Minibinder design against a FlgN family protein

The target is a FlgN family protein from Desulfovibrionaceae.

Target sequence: MTTDSLALLDEALSLGERELGALAAGDVDAADLTAAERERLLHQAWERRAPETLDALRDRLVRLQCLQGKLTEEARRLHTQLRSQLQDNKREVRRLRGYGRAAQLTGAPVTLGHLG

Starting binder sequence: SKKLFLRMLKIFASIIKKIAKDSPGASKAKAILKKMEDILSKPEDEIDEDEVIEVSKEVIKVLIESV

Modelled complex:
């Protein structure tokens, strides 16, 4: 039983859309697992490419190029968000270290409702 | 963190290696492979994500041209 290269690429494109959704949700582990599956499909599709399907193959690769652009944009947004959170945490740690010898309230959740 | 960007390069690594070997005149495949390997050999904190994104775009362009 042989799955042709176009069917493999269509599945890889579908996995890429799922990967994009995982990135948008911030689920790095799901995105990585989905990318690993997409990697295997891409390798198999390239191995099984046939001369009579090259135009259709090229069309799928152009669609994959567009999808790759969306994936890199989401990855950049997520990475920027995480880097910004790390910078904010460093500033909060420095402030807390300045207050570290003064006893701080611990364990109490903070409900945001200032003067309200 | 930068694992996502490294994965984006790694997906195509073996395909690009094959294009570079199977097409002696495929200088673009050889050039992009060298860039990919240089990036992948760096410690994670030395990797420039903008460079990874640009190389990732070129990798797929090489695939399309190699069909």
């Amino acid at each position: 039983m042989t799955t042709d290269s176009l069917a493999l690429l269509d599945e890889a494109l579908s996995l890429g859309e799922r990967e994009l959704g995982a990135l948008a949700a911030g689920d790095v582990d799901a995105a990585d697992l989905t990318a690993a599956e997409r990697e295997r499909l891409l390798h198999q599709a390239w191995e099984r490419r046939a001369p009579e399907t090259l135009d259709a193959l090229r069309d799928r690769l152009v669609r994959l190029q567009c999808l790759q652009g969306k994936l890199t944009e989401e990855a950049r947004r997520l990475h920027t968000q995480l880097r910004s959170q790390l910078q904010d945490n460093k500033r909060e740690v420095r402030r807390l270290r300045g207050y570290g010898r003064a006893a701080q309230l611990t364990g109490a959740p903070v409900t945001l409702g200032h003067l309200g | 963190s930068k694992k996502l960007f490294l994965r984006m390069l790694k997906i195509f690594a073996s395909i690009i290696k094959k294009i570079a070997k199977d097409s002696p005149g495929a200088s673009k495949a050889k050039a992009i492979l060298k860039k990919m390997e240089d990036i992948l050999s760096k410690p994670e904190d030395e990797i420039d994500e903008d460079e990874v994104i640009e190389v990732s775009k070129e990798v797929i362009k090489v695939l399309i041209e190699s069909v």

Nothing here is measured: all structures and outcomes are computed predictions.

Mutant 1. R7K and F12Y alter the binder's first helix. Arg7 forms salt bridges with target Asp32 and Glu39 and touches Ala35, while binder Phe12 rests on target Leu42. The variant is predicted to behave as a severely compromised binder relative to the starting design, which stays the reference. No reliable bound arrangement emerges, so neither swap can be singled out.

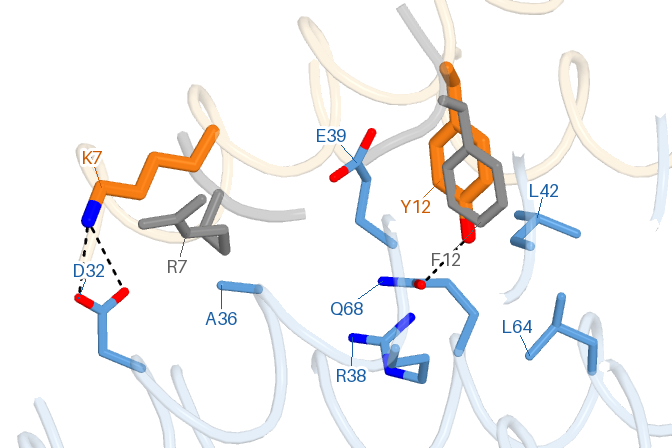
R7K and F12Y, with old side chains in gray, new ones in orange, and target Asp32, Ala36, Arg38, Glu39, Leu42, Leu64 and Gln68 in blue. Throughout, dashed lines are the polar contacts of just the one model drawn; some don't hold up in repeat predictions, and the text doesn't count them.

Mutant 2. S1L replaces a serine that grazes target His79, and R7E reverses the charge facing target Asp32 and Glu39. Against the target, the pair is expected to make for a far worse binder. Its placement is uncertain. Repulsion between the acidic side chains is plausible, though S1L may also contribute.

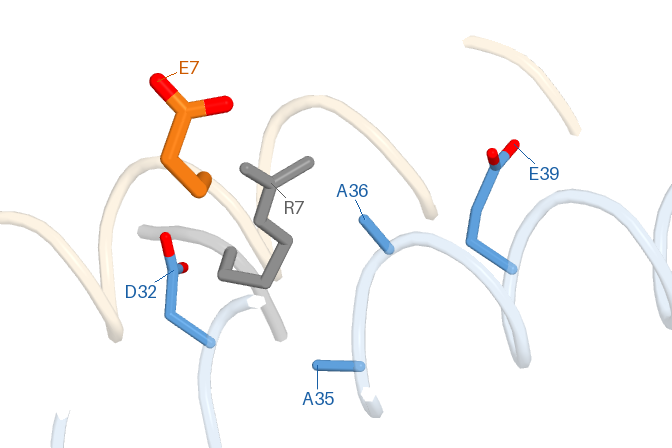
R7E with target Asp32, Ala35, Ala36 and Glu39.

Mutant 3. L4M changes the leucine lying against target Leu23 and Val28, and S66M the serine against target Trp46. All told, the variant is modelled to bind much more weakly. No dependable complex is available to show which methionine is poorly tolerated.

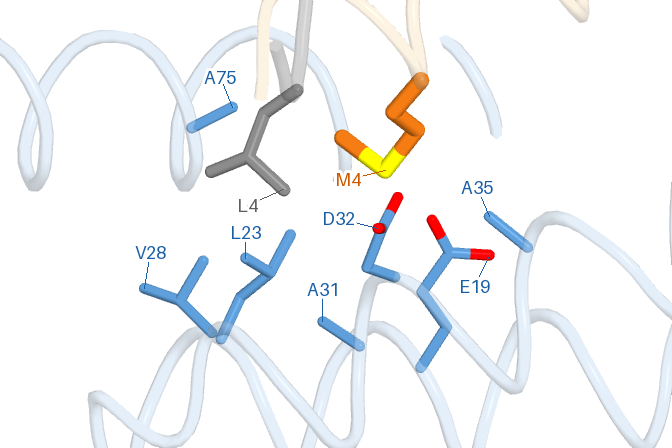
L4M with target Glu19, Leu23, Val28, Ala31, Asp32, Ala35 and Ala75.

Mutant 4. E49N, in the binder's third helix, replaces a glutamate that hydrogen-bonds to target His79 and pairs with target Arg83. Once it is introduced, predicted binding becomes far weaker. The new contacts cannot be assigned, but a shorter, neutral asparagine presumably lacks the reach and charge this basic patch favors.

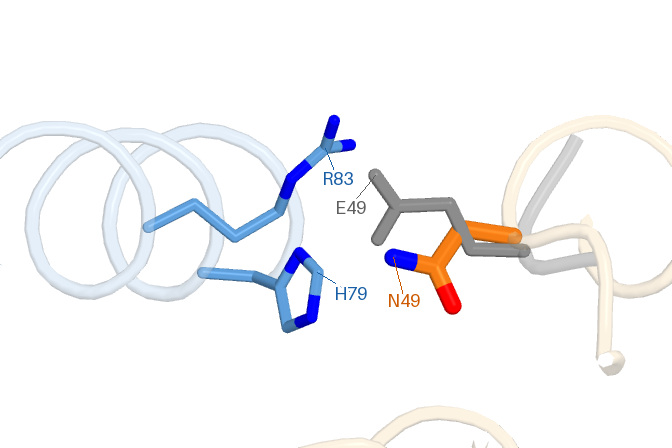
E49N with target His79 and Arg83.

Mutant 5. S1Y puts an aromatic ring at the binder's N-terminus, where serine only brushes target His79. In the computational screen, it is predicted to weaken binding greatly. The binder has no well-defined position on the target, which suggests that even this peripheral site is sensitive to bulk.

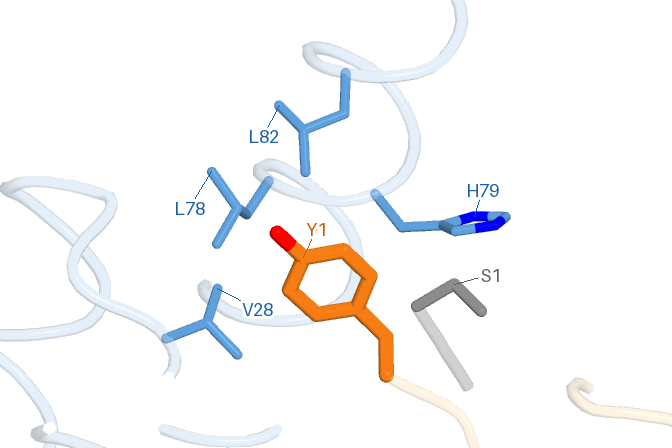
S1Y with target Val28, Leu78, His79 and Leu82.

Mutant 6. S1Q gives the same position, beside target His79, a long polar side chain. The variant is predicted to behave as a compromised binder. Gln1 reaches target His79 and Leu82, but binder Glu49 loses its salt bridge to target Arg83. A larger terminal residue may disturb its neighbors more than it helps.

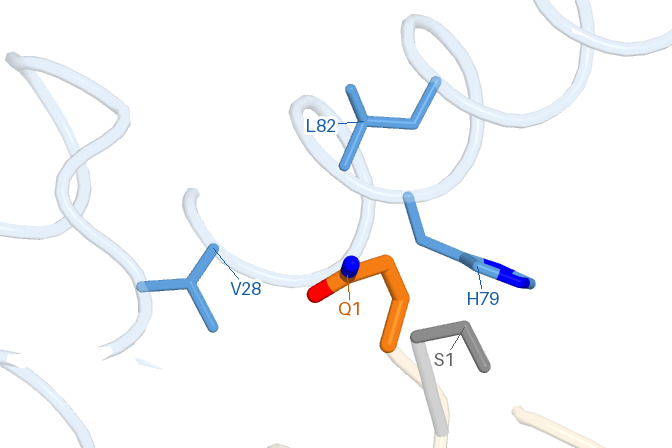
S1Q with target Val28, His79 and Leu82.

Mutant 7. V62T replaces a valine in the binder's third helix that has no lasting contact with the target. The swap is predicted to make for a far better binder, and this mutant becomes the reference. Thr62 makes no stable contact either, but binder Ile11 gains target Arg38 and Leu42, and binder Ser56 gains a backbone hydrogen bond with target Gln68. The effect seems indirect, perhaps a shift in how the helices sit.

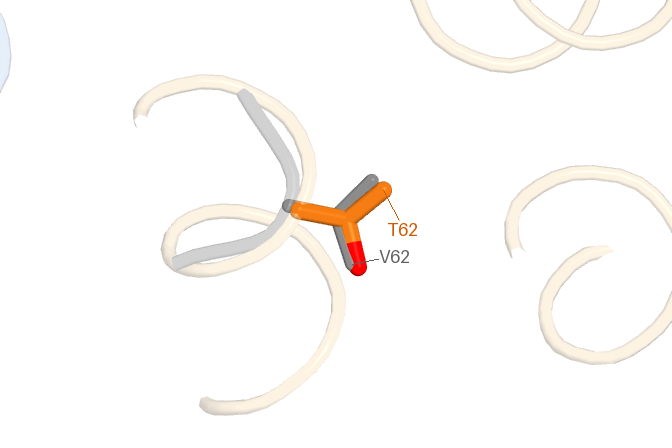
V62T, with no target residue near enough to be drawn.

Mutant 8. F5L removes a ring lying across target Ala75, Arg76 and His79, and I15V trims a side chain touching target Leu42, His43 and Trp46. All told, the variant is computed to bind much more weakly than the new reference. Leu5 meets target Thr72 and Ala75, Val15 loses target His43, and binder Ile11 gives up its recent gains. Both smaller residues may cover the surface less well.

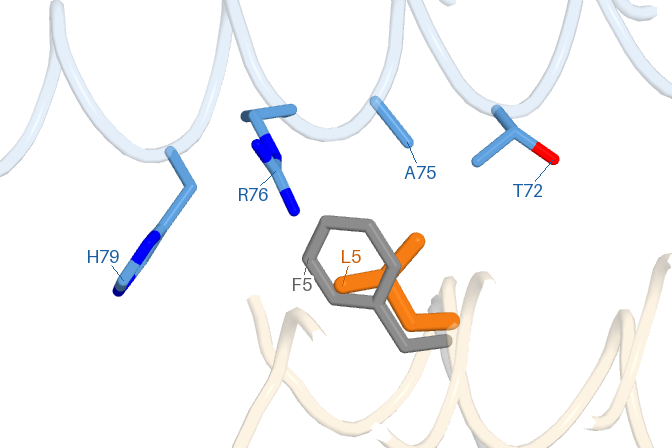
F5L with target Thr72, Ala75, Arg76 and His79.

Mutant 9. R7S removes the arginine bridging target Asp32 and Glu39, while I60L reshapes the side chain on target Leu64 and Gln65. Once both are introduced, the design is expected to become a far weaker binder. Ser7 holds no consistent contact, and Leu60 shifts to target Gln65 and Gln68. The missing salt bridges are a likely cost, though the swaps are not separated.

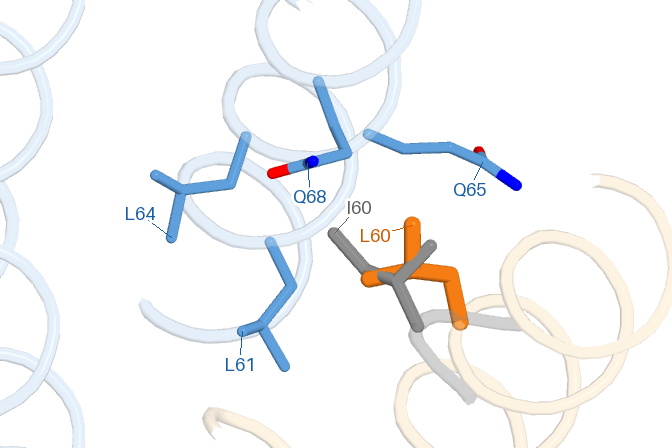
I60L with target Leu61, Leu64, Gln65 and Gln68.

Mutant 10. R7Y replaces that same bridging arginine, and F12P the ring on target Leu42. The pair is predicted to weaken binding sharply. Tyr7 turns toward target Leu23, Ala31 and Ala75 and hydrogen-bonds to target Glu19, while Pro12 meets target Gln68. These contacts probably cannot offset lost charge pairing combined with a proline inside a helix.

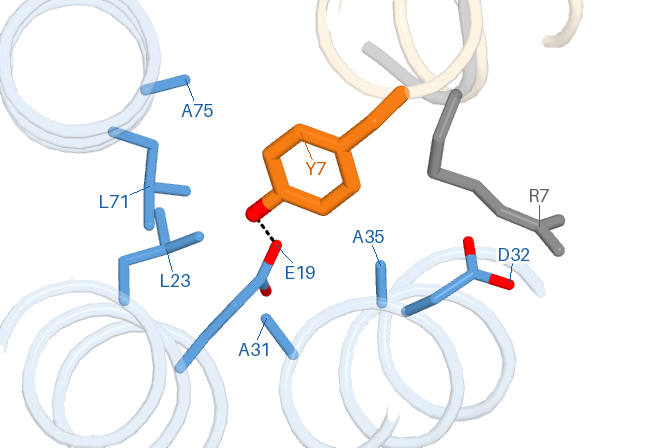
R7Y with target Glu19, Leu23, Ala31, Asp32, Ala35, Leu71 and Ala75.

Mutant 11. S14P replaces a first-helix serine that hydrogen-bonds to target His43. The variant is modelled as a compromised binder. Pro14 touches the histidine without bonding to it, and binder Ile11 loses target Arg38 and Leu42. Proline has neither a hydroxyl nor a backbone NH, so it likely costs both the polar contact and some helical regularity.

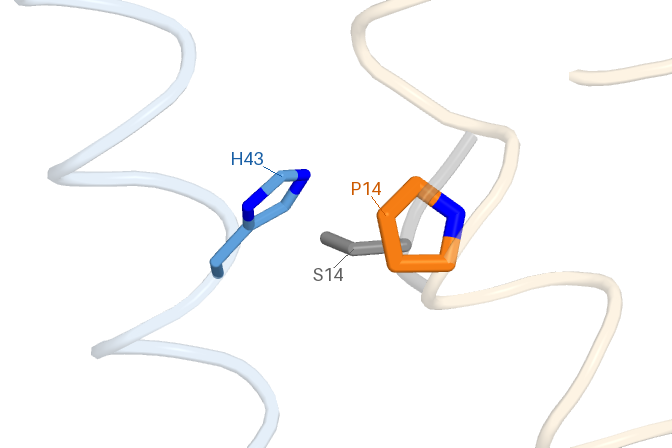
S14P with target His43.

Mutant 12. R7K changes the cation facing target Asp32 and Glu39, and S56N the residue whose backbone hydrogen bond involves target Gln68. Against the target, the swaps make for a far worse predicted binder. Lys7 keeps only the Asp32 bridge, and Asn56 scarcely reaches Gln68. Lysine may be unable to span both acids as arginine's broad guanidinium does, but its share of the loss is unknown.

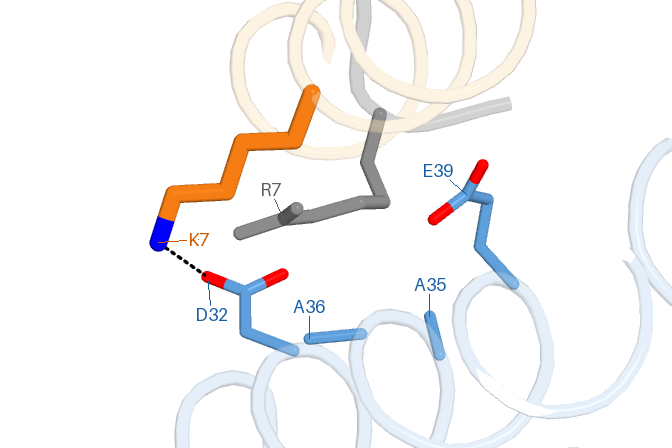
R7K with target Asp32, Ala35, Ala36 and Glu39.

Mutant 13. K18Q neutralizes a lysine paired with target Glu47, and V67A shrinks the terminal valine nestled among target Trp46, Leu54, Leu57 and Arg58. All told, the variant is expected to bind far more weakly. Gln18 hydrogen-bonds to Trp46, the only target residue that Ala67 still touches. An underfilled hydrophobic patch and a lost salt bridge could both matter.

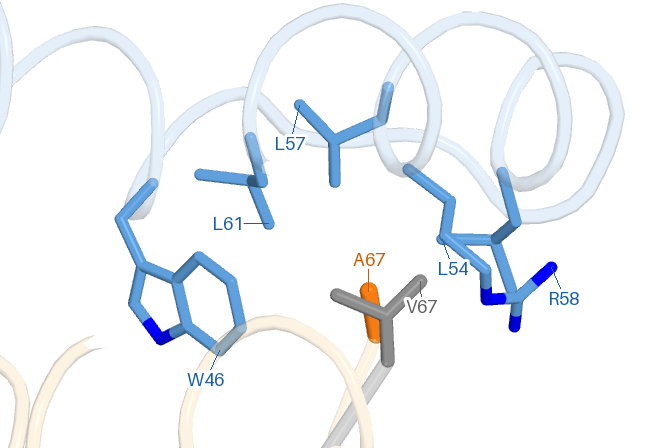
V67A with target Trp46, Leu54, Leu57, Arg58 and Leu61.

Mutant 14. S56Y and S66I enlarge two third-helix serines. Ser56 has the backbone hydrogen bond with target Gln68, and Ser66 has no persistent contact in the reference. With both introduced, modelled binding becomes much weaker. The binder cannot be placed reliably, so crowding near Gln68 is only a guess.

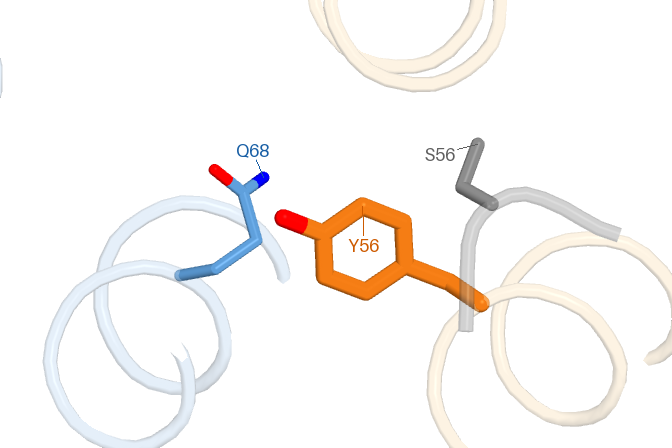
S56Y with target Gln68.

Mutant 15. K3R changes a first-helix lysine leaning on target Asp32, and L63I a third-helix leucine against target Trp46 and Leu61. In the screen, the pair is predicted to strengthen binding, and both swaps join V62T in the reference. Arg3 keeps Asp32 and adds a salt bridge to target Asp29, while Ile63 retains the leucine's partners. The extra charge pair is an appealing explanation, but altered packing at position 63 may also help.

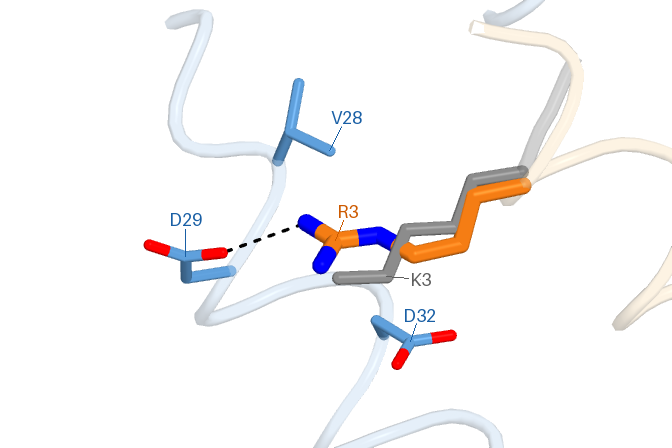
K3R with target Val28, Asp29 and Asp32.

Mutant 16. F5L takes the ring off target Ala75, Arg76 and His79, and S14P removes the serine bonded to target His43. Beside the updated reference, the variant is predicted to behave as a badly compromised binder. Leu5 trades His79 for target Thr72, Pro14 loses the hydrogen bond, and binder Arg3 parts from target Asp29. Together the swaps may unseat the first helix.

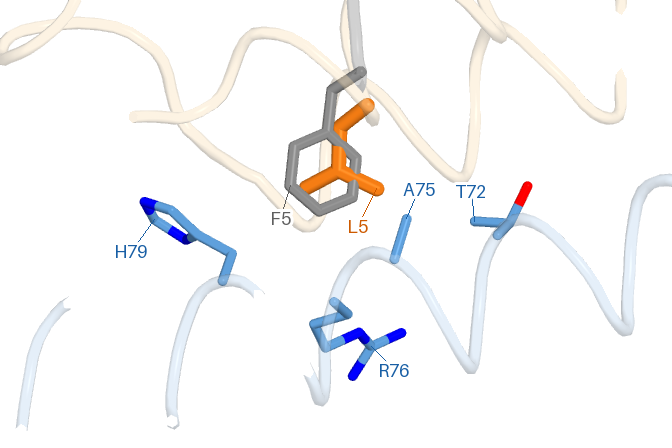
F5L with target Thr72, Ala75, Arg76 and His79.

Mutant 17. S14P now comes alone, again at the serine bonded to target His43. It is computed to make for a worse binder. Pro14 stays against His43 without the hydrogen bond, and binder Ile11 regains target Leu42. The drop is smaller than in mutant 16, implying that F5L adds its own cost there, perhaps because leucine cannot reach target His79.

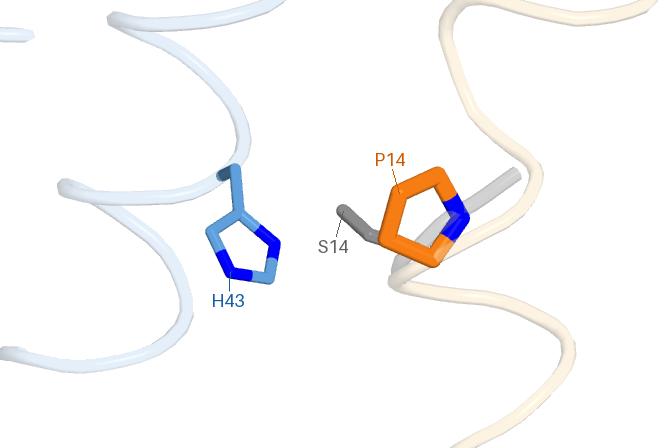
S14P beside target His43.

Mutant 18. I60Y puts a large ring where isoleucine sits on target Leu64 and Gln65. All told, the variant is predicted to bind much more weakly. Tyr60 adds target Gln68, but binder Ser56 loses its hydrogen bond there, and binder Phe5 and Ile11 lose target His79 and Arg38, respectively. The ring probably pushes the surfaces out of register.

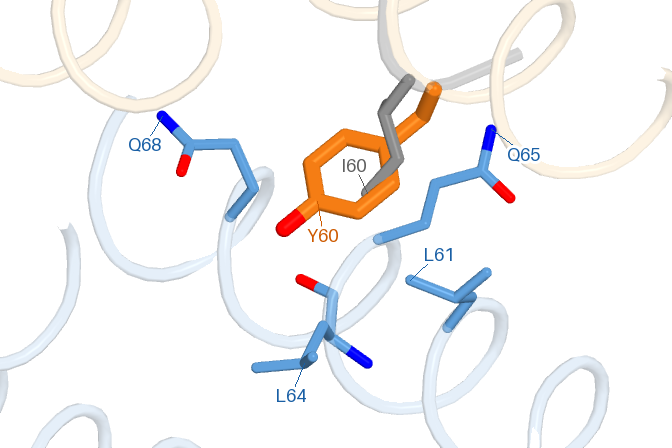
I60Y with target Leu61, Leu64, Gln65 and Gln68.

Mutant 19. M8Q replaces a methionine on target Leu71 and Thr72, and I11V shortens an isoleucine on target Ala35, Arg38 and Glu39. Once they are introduced, the binder is predicted to be neither appreciably tighter nor weaker, and the reference stands. Gln8 hydrogen-bonds to target Glu19 and Arg38, while Val11 keeps only Arg38. The new polar contacts may balance the lost packing.

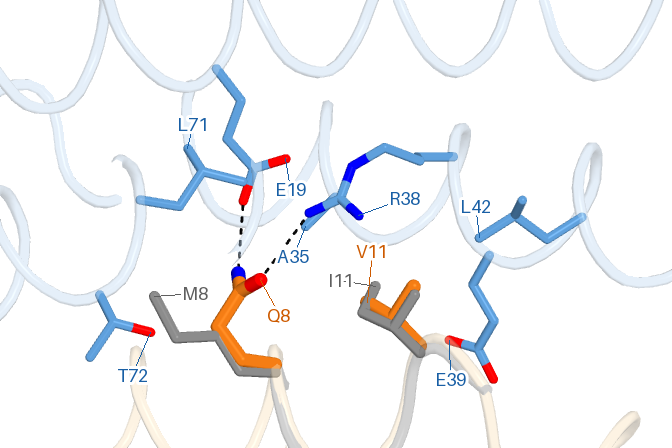
M8Q and I11V with target Glu19, Ala35, Arg38, Glu39, Leu42, Leu71 and Thr72.

The best design overall is mutant 15, which carries K3R, V62T and L63I. It is predicted to bind far better than the start, with a confidently modelled interface.

Final binder sequence: SKRLFLRMLKIFASIIKKIAKDSPGASKAKAILKKMEDILSKPEDEIDEDEVIEVSKEVIKTIIESV

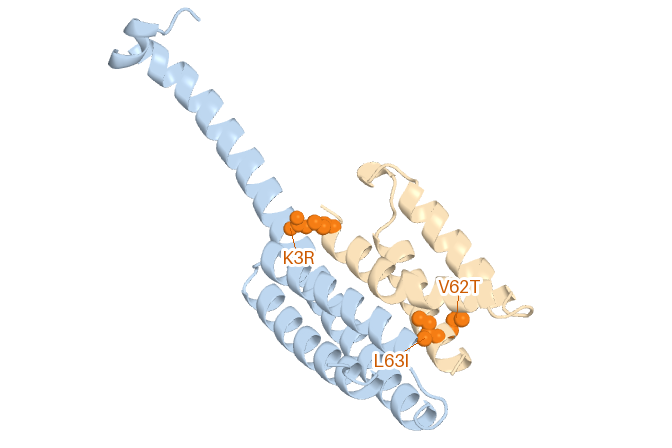
The final complex, with the target in pale blue, the binder in pale orange, and side chains that differ from the start as orange spheres.

The predictions favor a binder that presents its first and third helices to this target with complementary charges. Arginines at binder positions 3 and 7 face the target's acidic Asp29, Asp32 and Glu39, although swaps at these positions never come alone. Binder Glu49 and Asp50 pair with target Arg76, and Glu49 also hydrogen-bonds to target His79. Small serines at positions 14 and 56 make hydrogen bonds with target His43 and Gln68, the latter through backbone.

The favored packing puts an aromatic ring at position 5, across target Ala75, Arg76 and His79. Binder Leu4 covers target Leu23 and Val28, and binder Phe12, Ile15 and Ile19 cover target Leu42 and Trp46. Branched aliphatic residues at 60, 63, 64 and 67 line the target from Leu54 to Gln65 and close in on its Trp46. Threonine is preferred over valine at binder position 62 despite making no stable contact, and positions 8 and 11 accept glutamine and valine together.

The predictions argue against proline at 14, asparagine at 49, tyrosine at 60 and larger residues at 1. On evidence from paired swaps, they also discourage replacing Arg7 or shrinking Phe5 or Val67. A contact gained at one position is worth little in these models when established contacts elsewhere are lost.